Design review of a nanobody against a DUF2513 domain-containing protein

The target was a DUF2513 domain-containing protein from Eubacteriales, possibly a single domain of it. The binder was a nanobody (VHH) of 114 residues.

Target sequence: MTIDTKHQVLYALYSEYQKDIPDMESINAAVLDMEVPVFNAALLKLQNEGYIQGFDWRPPETMDARKIISSYRKNIYLTRKGVEYVEKLASIAESMPARKKIAELAKQVGLFGMDILKSFILSQIT

Starting design: QVQLVESGGGLVQAEGSLRLSCLVSGDTSGYLSMGWYRQAPGKQREFVARILRTGRAFYADSVRGRFTISKDNSKKTLYLQMGSLQPEDTAVYYCRLLMDTAYWGQGTQVTVSS

This is the structural model for those sequences.
Amino acid sequence: MTIDTKHQVLYALYSEYQKDIPDMESINAAVLDMEVPVFNAALLKLQNEGYIQGFDWRPPETMDARKIISSYRKNIYLTRKGVEYVEKLASIAESMPARKKIAELAKQVGLFGMDILKSFILSQIT
Amino acid sequence: QVQLVESGGGLVQAEGSLRLSCLVSGDTSGYLSMGWYRQAPGKQREFVARILRTGRAFYADSVRGRFTISKDNSKKTLYLQMGSLQPEDTAVYYCRLLMDTAYWGQGTQVTVSS
């Protein structure tokens, strides 16, 4: 059983958001072991659903979604809606310390056998 | 054209060690990461270890502390040093290179006898 790519990217962004000084650009295709078009499509879906903003994208020159080109400015920001959505899905209490939130998310992700994503999320607290 | 060729698999006794190699050829100047995955009979292919272009490495919980991933850019070779091998590590091990898309080797068999 696996978690779809949209949720994988959202959970990674959430784990970075929990830092005192997030660097949201550090969440990228490489750290998630995703093909670049898949990662960019996940970002577009998350933005269209209101979970992130600041993904400035450019339509492909062709109709092939694998050619989606991200924009020239990437100031991605996790919205309150996005934060609350993750916390509801992972049964994370808003009052938890950030390290515990990240650890709980990693635990929940690990239940789906998503070792790549789990290892990345845990690296956020080490 | 990008090609990946694994080597170093074989039969080894439990608690033994083995080193896998993956020779990378073709134009890989834009690669993002390389890694090792494995597939045991009747199971899905699972992540083992990966190393980013920057050298940052990640491991599955089941192999952490026993396996070490490394690369030699001058030889265009990815390595997996496997220590303290157990029968549960028996699988076909695949090399993966991530660039614009994922490239896979054909795999090398590792068999750990008890």
């Amino acid at each position: 059983m696996t978690i779809d790519t949209k949720h994988q990217v959202l959970y990674a962004l959430y784990s970075e958001y929990q830092k005192d000084i997030p660097d949201m650009e550090s969440i990228n295709a490489a750290v998630l072991d995703m093909e670049v078009p898949v990662f960019n499509a996940a970002l577009l879906k998350l933005q269209n659903e209101g979970y992130i903003q600041g993904f400035d994208w450019r339509p492909p020159e062709t109709m092939d979604a694998r050619k989606i080109i991200s924009s020239y400015r990437k100031n991605i920001y996790l919205t309150r809606k996005g934060v609350e959505y993750v916390e509801k899905l992972a049964s994370i209490a808003e009052s938890m310390p950030a390290r515990k939130k990240i650890a709980e998310l990693a635990k929940q992700v690990g239940l789906f056998g998503m070792d790549i994503l789990k290892s990345f999320i845990l690296s956020q607290i080490t | 054209q990008v090609q990946l060729v694994e080597s170093g698999g074989g039969l080894v006794q439990a608690e033994g060690s083995l080193r896998l190699s993956c020779l990378v050829s073709g134009d890989t100047s834009g690669y993002l990461s390389m890694g090792w995955y494995r597939q045991a009979p009747g199971k899905q292919r699972e992540f083992v270890a990966r190393i980013l272009r920057t050298g940052r490495a990640f491991y599955a919980d089941s192999v952490r502390g026993r396996f070490t991933i490394s690369k030699d850019n001058s030889k265009k070779t990815l390595y997996l040093q496997m220590g303290s091998l157990q029968p549960e590590d028996t699988a076909v091990y695949y090399c993966r290179l991530l660039m614009d898309t994922a490239y896979w080797g054909q795999g090398t068999q590792v068999t750990v006898s008890s």

The site spanned two stretches of the target. One ran from helical A30 and V31 into a loop carrying D33, M34 and E35. The other was helical, with hydrophobic I116 and F120 among the polar D115, K118, S119 and S123. In the starting design, the binder's three CDR loops met the first stretch, while CDR2 and framework residues, including F47 and D61, met the second.

Residues are numbered sequentially along each chain, not by an antibody scheme. All structures and outcomes here were computed, not measured, and real binding may differ.

Mutant 1. The R50K variant was predicted to bind less strongly than the starting design. In CDR2, R50 had hydrogen-bonded to the backbone of target A30 and V31 and rested against V31 and D33. With lysine, the binder could not be placed reliably. Lysine keeps the charge but lacks arginine's broad, branched tip, so charge alone was probably not enough here.

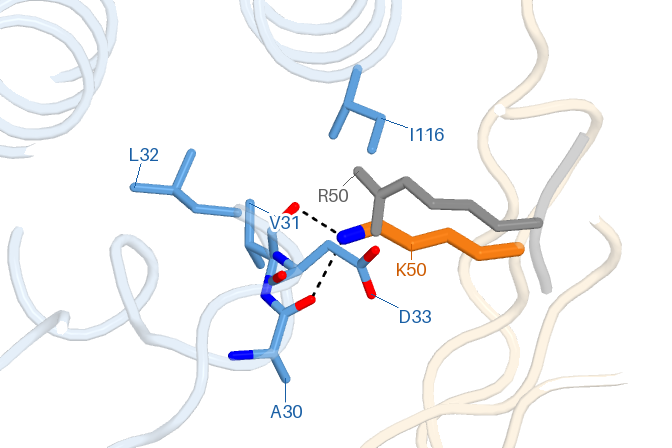
R50K beside target A30, V31 and D33, with the old side chain gray, the new one orange and the target's residues blue. Dashes in these pictures mark polar contacts in a single prediction; some don't hold up in repeat predictions, and the text doesn't count them.

Mutant 2. With R56H/L98I/T101I present, the binder's modeled hold on the target loosened greatly. R56 in CDR2 had hydrogen-bonded to target S123. In CDR3, L98 had lain along target D33, M34 and E35, and T101 had hydrogen-bonded to E35. No dependable complex emerged. Isoleucine cannot supply threonine's hydroxyl, but the loss could not be assigned to any one replacement.

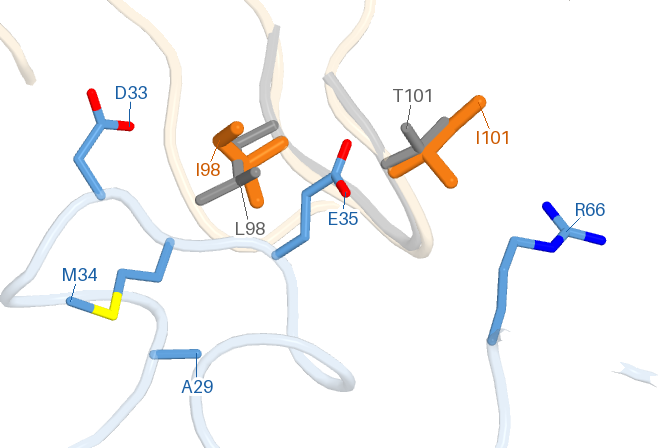
L98I and T101I next to target D33, M34 and E35.

Mutant 3. The replacement modeled here was L32E, and it appeared to impair binding. L32 in CDR1 had sat against target A30, and the mutant's position on the target was uncertain. A charged carboxylate was probably a poor substitute for leucine against alanine's methyl group, especially near an acidic loop.

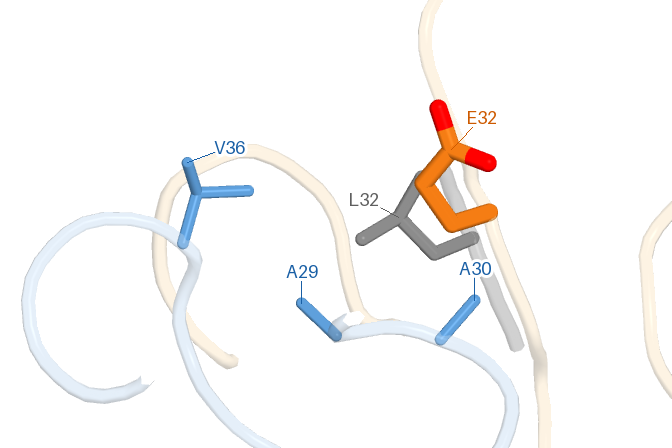
L32E near target A29, A30 and V36.

Mutant 4. When S33R/R56K/T101L was made, predicted binding went down sharply. The original residues, one in each CDR, had hydrogen-bonded to target D33, S123 and E35, respectively. The mutant had no clear docking arrangement. Arginine may have been too bulky for the serine's place, and leucine has no side-chain hydrogen bond to offer, but the three effects were not separated.

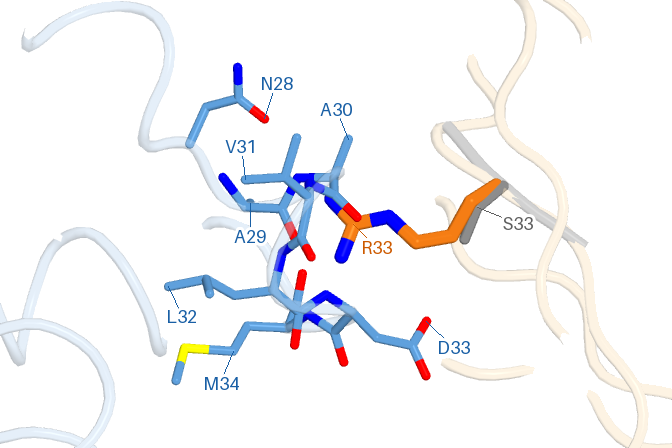
S33R, laid onto the earlier design's pose, near target A30, V31 and D33.

Mutant 5. T54S left predicted target engagement comparable to that of the starting design, which remained the best design so far. Neither threonine nor serine at this CDR2 position kept a consistent contact with the target, so removing a methyl group probably mattered little.

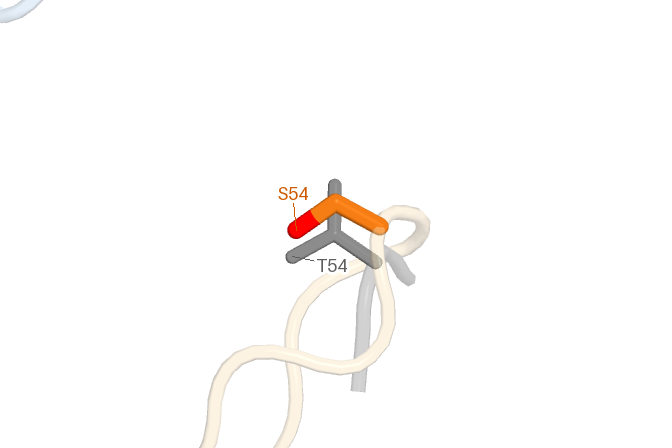
T54S, with no target residue close enough to be drawn.

Mutant 6. The L98R variant was predicted to bind more strongly and became the best design so far. Leucine's packing against target D33, M34 and E35 gave way to a salt bridge from arginine to D33. In the binder's framework, Y37 lost its hydrogen bond to target D33 and its contact with I116, while binder E46 no longer sat near the like charge of target D115. A positive charge facing the acidic loop, perhaps helped by that relief of repulsion, seemed to outweigh the lost contacts.

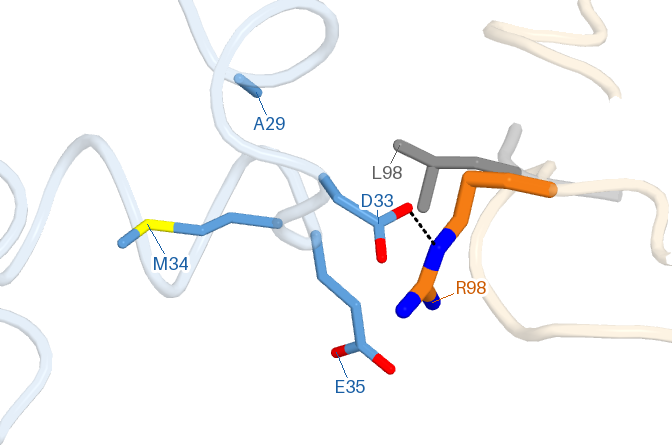
L98R beside target D33, M34 and E35.

Mutant 7. With F58S added to the L98R design, the binder's expected hold loosened greatly. The ring of F58 in CDR2 had covered target S119, F120 and S123, and with serine no reliable binding position was found. Serine is small and polar, and probably could not replace the broad contact an aromatic ring made with this helix.

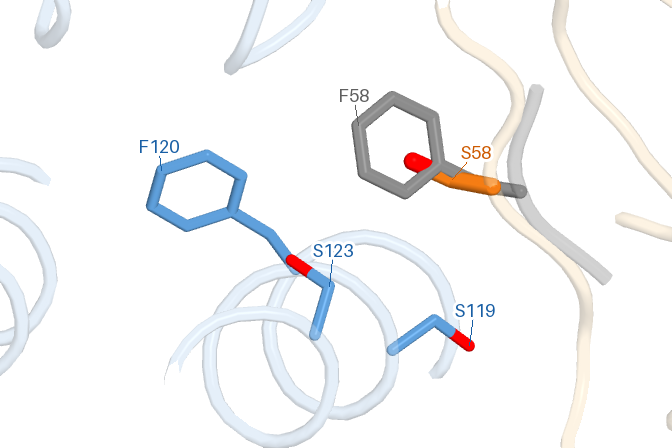
F58S facing target S119, F120 and S123.

Mutant 8. D100R was modeled next and appeared to enhance binding, making L98R/D100R the best design so far. D100 in CDR3 had only grazed target E35, whereas arginine packed against it. No salt bridge was seen, but the longer side chain and the switch from negative to positive charge plausibly suited the acidic loop.

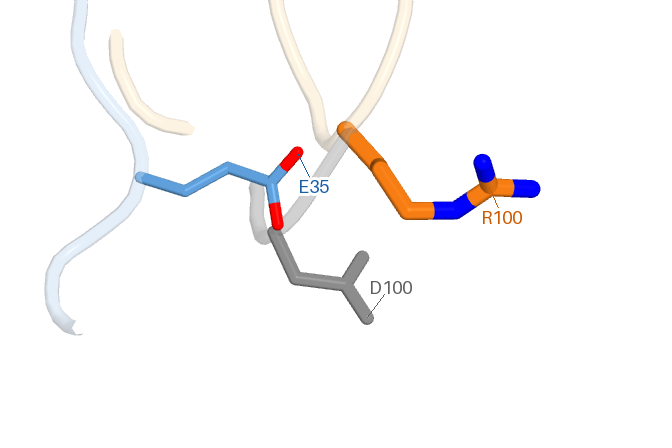
D100R beside target E35.

Mutant 9. When F58S was made again, now in L98R/D100R, predicted binding went far down. The ring's contacts with target S119, F120 and S123 were removed, and again the binder could not be placed with confidence. The extra arginine in CDR3 apparently did not compensate for lost packing on the other part of the site.

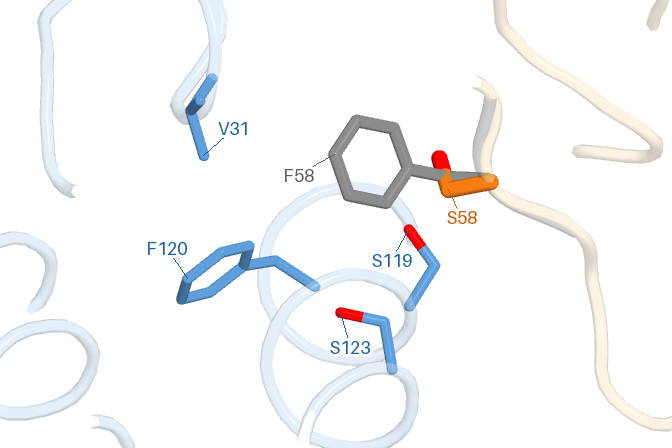
F58S, laid onto the earlier design's pose, with target V31, S119, F120 and S123.

Mutant 10. R96N reduced predicted target engagement relative to the best design so far. R96 in CDR3 had formed a salt bridge with target D33, which asparagine hardly reached. Binder R50 also lost its hydrogen bonds to the target backbone at A30 and V31, and binder F58 lost contact with S123. In exchange, binder L32 packed against A30, binder S33 bonded to the A30 backbone, and binder Y37 bonded to D33. These gains apparently did not repay the loss of the charge pair and the other contacts.

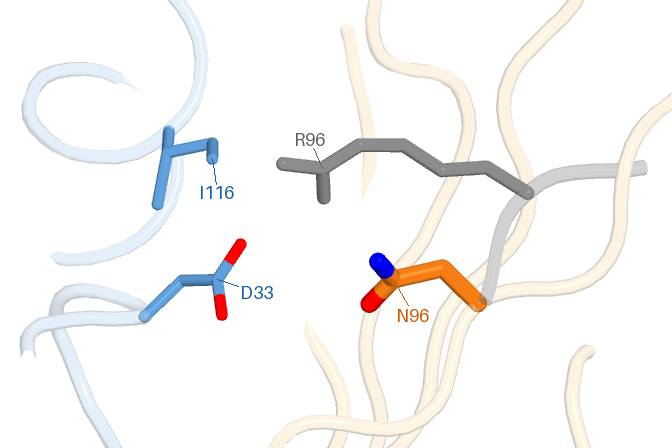
R96N near target D33 and I116.

Mutant 11. The R96I variant was predicted to bind far less strongly. The salt bridge to target D33 was removed, and no trustworthy complex resulted. Isoleucine offers a carboxylate neither a countercharge nor a side-chain hydrogen bond, which may explain why it cost more than the polar asparagine had.

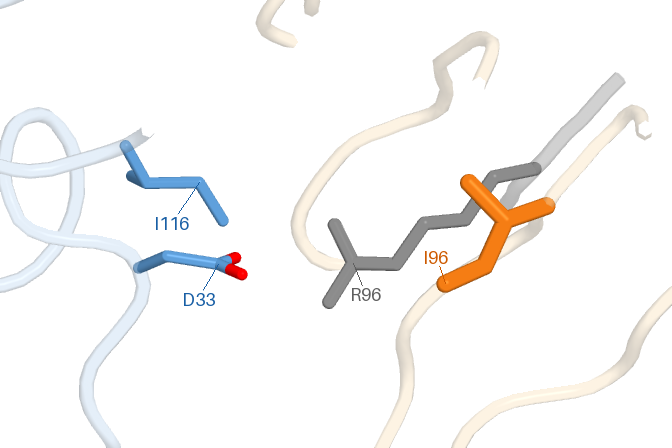
R96I near target D33 and I116.

Mutant 12. With R50H/F58G/Y59F present in CDR2, the modeled hold loosened greatly. R50 had bonded to the backbone of target A30 and V31 and leaned on I116. F58 had covered target S119, F120 and S123, while Y59 had only brushed S119. The mutant's placement was unresolved. Losing the ring at position 58 was a plausible cause, given F58S, but the other replacements could have contributed.

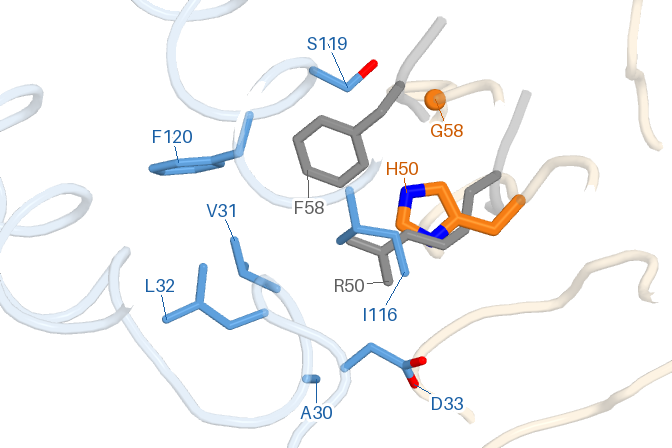
R50H and F58G with target A30, V31, I116, S119 and F120.

Mutant 13. R50F was modeled alone and appeared to impair binding severely. The binder no longer settled into a clear position. Phenylalanine keeps much of arginine's bulk but cannot donate its hydrogen bonds to the backbone of target A30 and V31, and a nonpolar ring probably sat poorly near target D33.

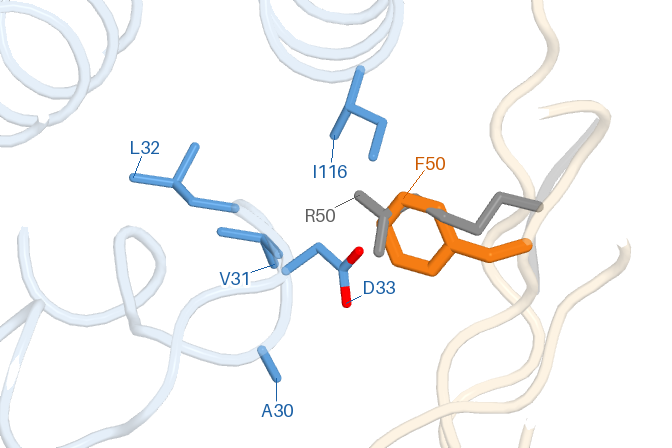
R50F among target A30, V31, D33 and I116.

Mutant 14. When R50G was made, computed binding fell steeply. Glycine removed the side chain that had bonded to target A30 and V31 and touched I116, and no reliable arrangement took its place. An unfilled space and a more flexible CDR2 backbone may both have played a part.

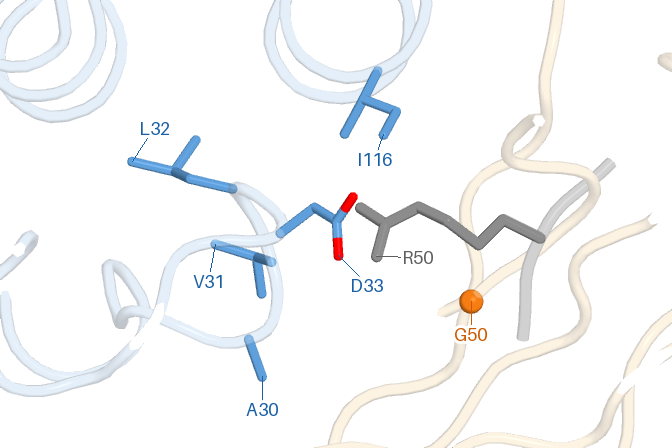
R50G among target A30, V31, D33 and I116.

Mutant 15. Y59L/R98H/R100H greatly reduced predicted target engagement. Binder position 59 stayed in marginal contact with target S119. R98 had made a salt bridge to target D33 and a hydrogen bond to its backbone; H98 hydrogen-bonded to D33 and packed against it, but formed no salt bridge. H100 scarcely reached target E35, where R100 had packed. Histidine is shorter than arginine and mostly uncharged at neutral pH, so lost reach and charge were likely causes, though no replacement was isolated.

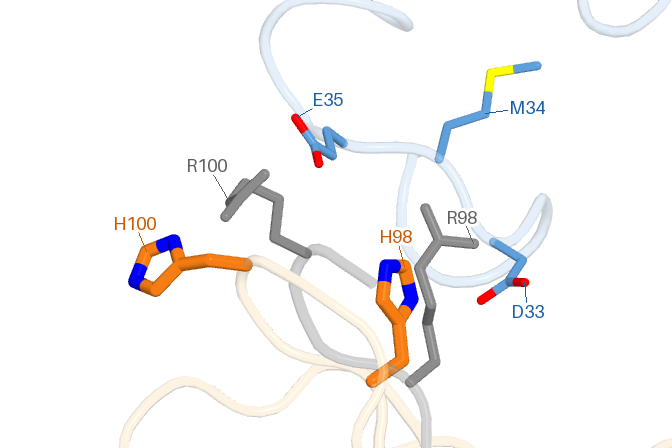
R98H and R100H beside target D33, M34 and E35.

Mutant 16. The R50I variant was predicted to bind much less strongly. Arginine's hydrogen bonds to target A30 and V31 were no longer possible, and the binder's placement was uncertain. Together with R50F, this suggested that hydrophobic bulk could not stand in for polar contacts here, despite the nearby target I116.

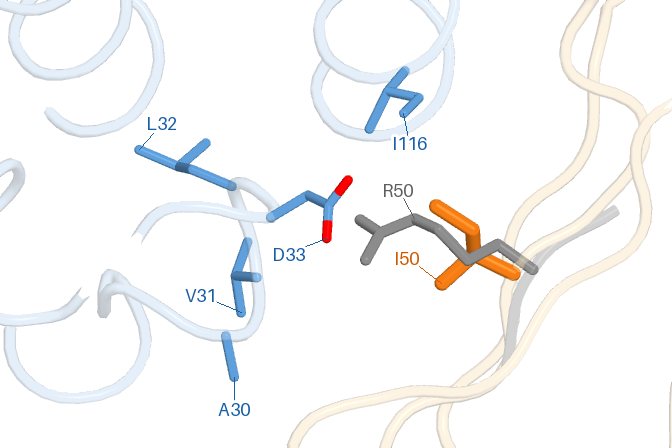
R50I among target A30, V31, D33 and I116.

Mutant 17. With R50T/F58Y/R98L present, the binder's predicted hold tightened, and this mutant became the best design so far. The binder shifted on the target. T50 gave up arginine's bonds to the backbone of target A30 and V31, and instead hydrogen-bonded to D33 and packed against it. Y58 bonded to the target V31 backbone while packing against I116, S119 and F120. The restored L98 traded the salt bridge for contact with target D33, M34 and E35. Elsewhere, binder L32 gained contact with A30, binder S33 a hydrogen bond to D33, and the backbone of binder D61 a hydrogen bond to D115. Tyrosine may have taken over part of R50's role and so allowed a small polar residue at 50, but only the combination was tested.

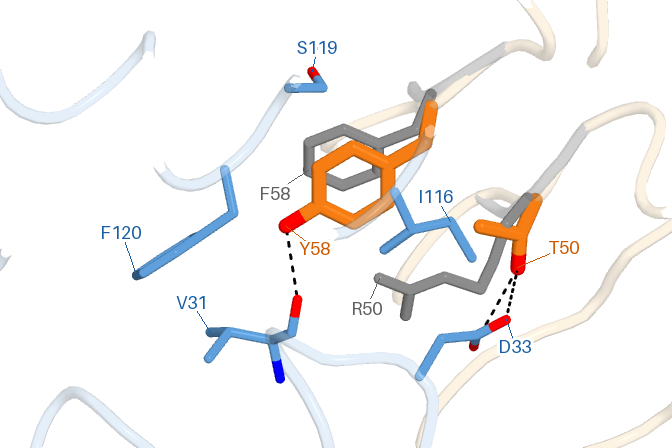
F58Y and R50T, with the old binder laid onto the new pose, near target V31, D33, I116, S119 and F120.

Mutant 18. R100D, a return to the starting residue, was modeled in this new background and appeared to impair binding severely. R100 had packed against target V36 and P37 and shared a backbone-to-backbone hydrogen bond with V36. With aspartate, no convincing complex was found. The short, acidic side chain probably lost that packing and was repelled by target E35, consistent with the earlier D100R result.

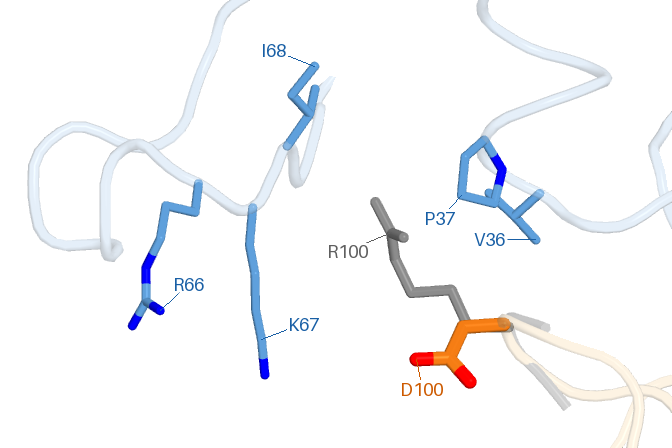
R100D near target V36, P37, R66 and I68.

The best design overall was mutant 17, which differed from the start by R50T/F58Y/D100R. It was predicted to bind far better than the starting design, and its interface was modeled with moderate confidence.

Final design: QVQLVESGGGLVQAEGSLRLSCLVSGDTSGYLSMGWYRQAPGKQREFVATILRTGRAYYADSVRGRFTISKDNSKKTLYLQMGSLQPEDTAVYYCRLLMRTAYWGQGTQVTVSS

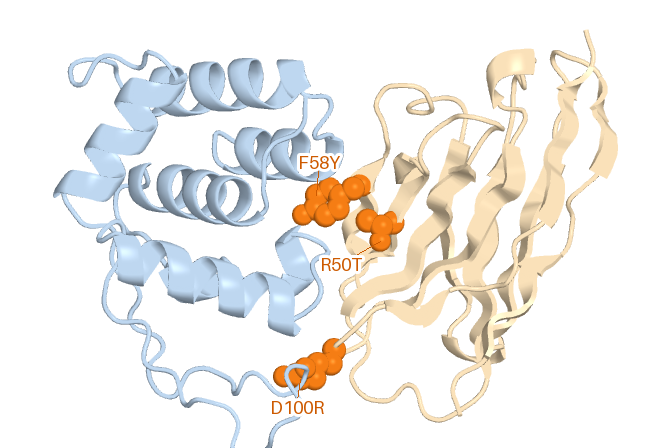
The whole final complex, with the target pale blue, the binder pale orange and the side chains changed by R50T/F58Y/D100R as orange spheres.

The predictions favored a binder that met the target's acidic loop with positive charge and hydrogen bonds. Arginine at binder position 96 paired with target D33, supported in the final design by the binder's small, polar S33 and T50. Arginine at 100 lay against target E35 or against V36 and P37, and beat aspartate in two backgrounds. Position 98 depended on context: arginine improved on leucine in the starting design, but leucine served alongside T50 and Y58.

At the target helix around F120, the predictions favored an aromatic ring at binder position 58. Position 50 did best with a hydrogen-bonding side chain, either arginine alongside F58 or threonine alongside Y58 and L98, and both arrangements supplied a bond to the target V31 backbone. The models argued against shrinking 58, placing lysine, glycine, phenylalanine or isoleucine at 50, removing the charge at 96, and putting an acidic residue at binder position 32 or 100.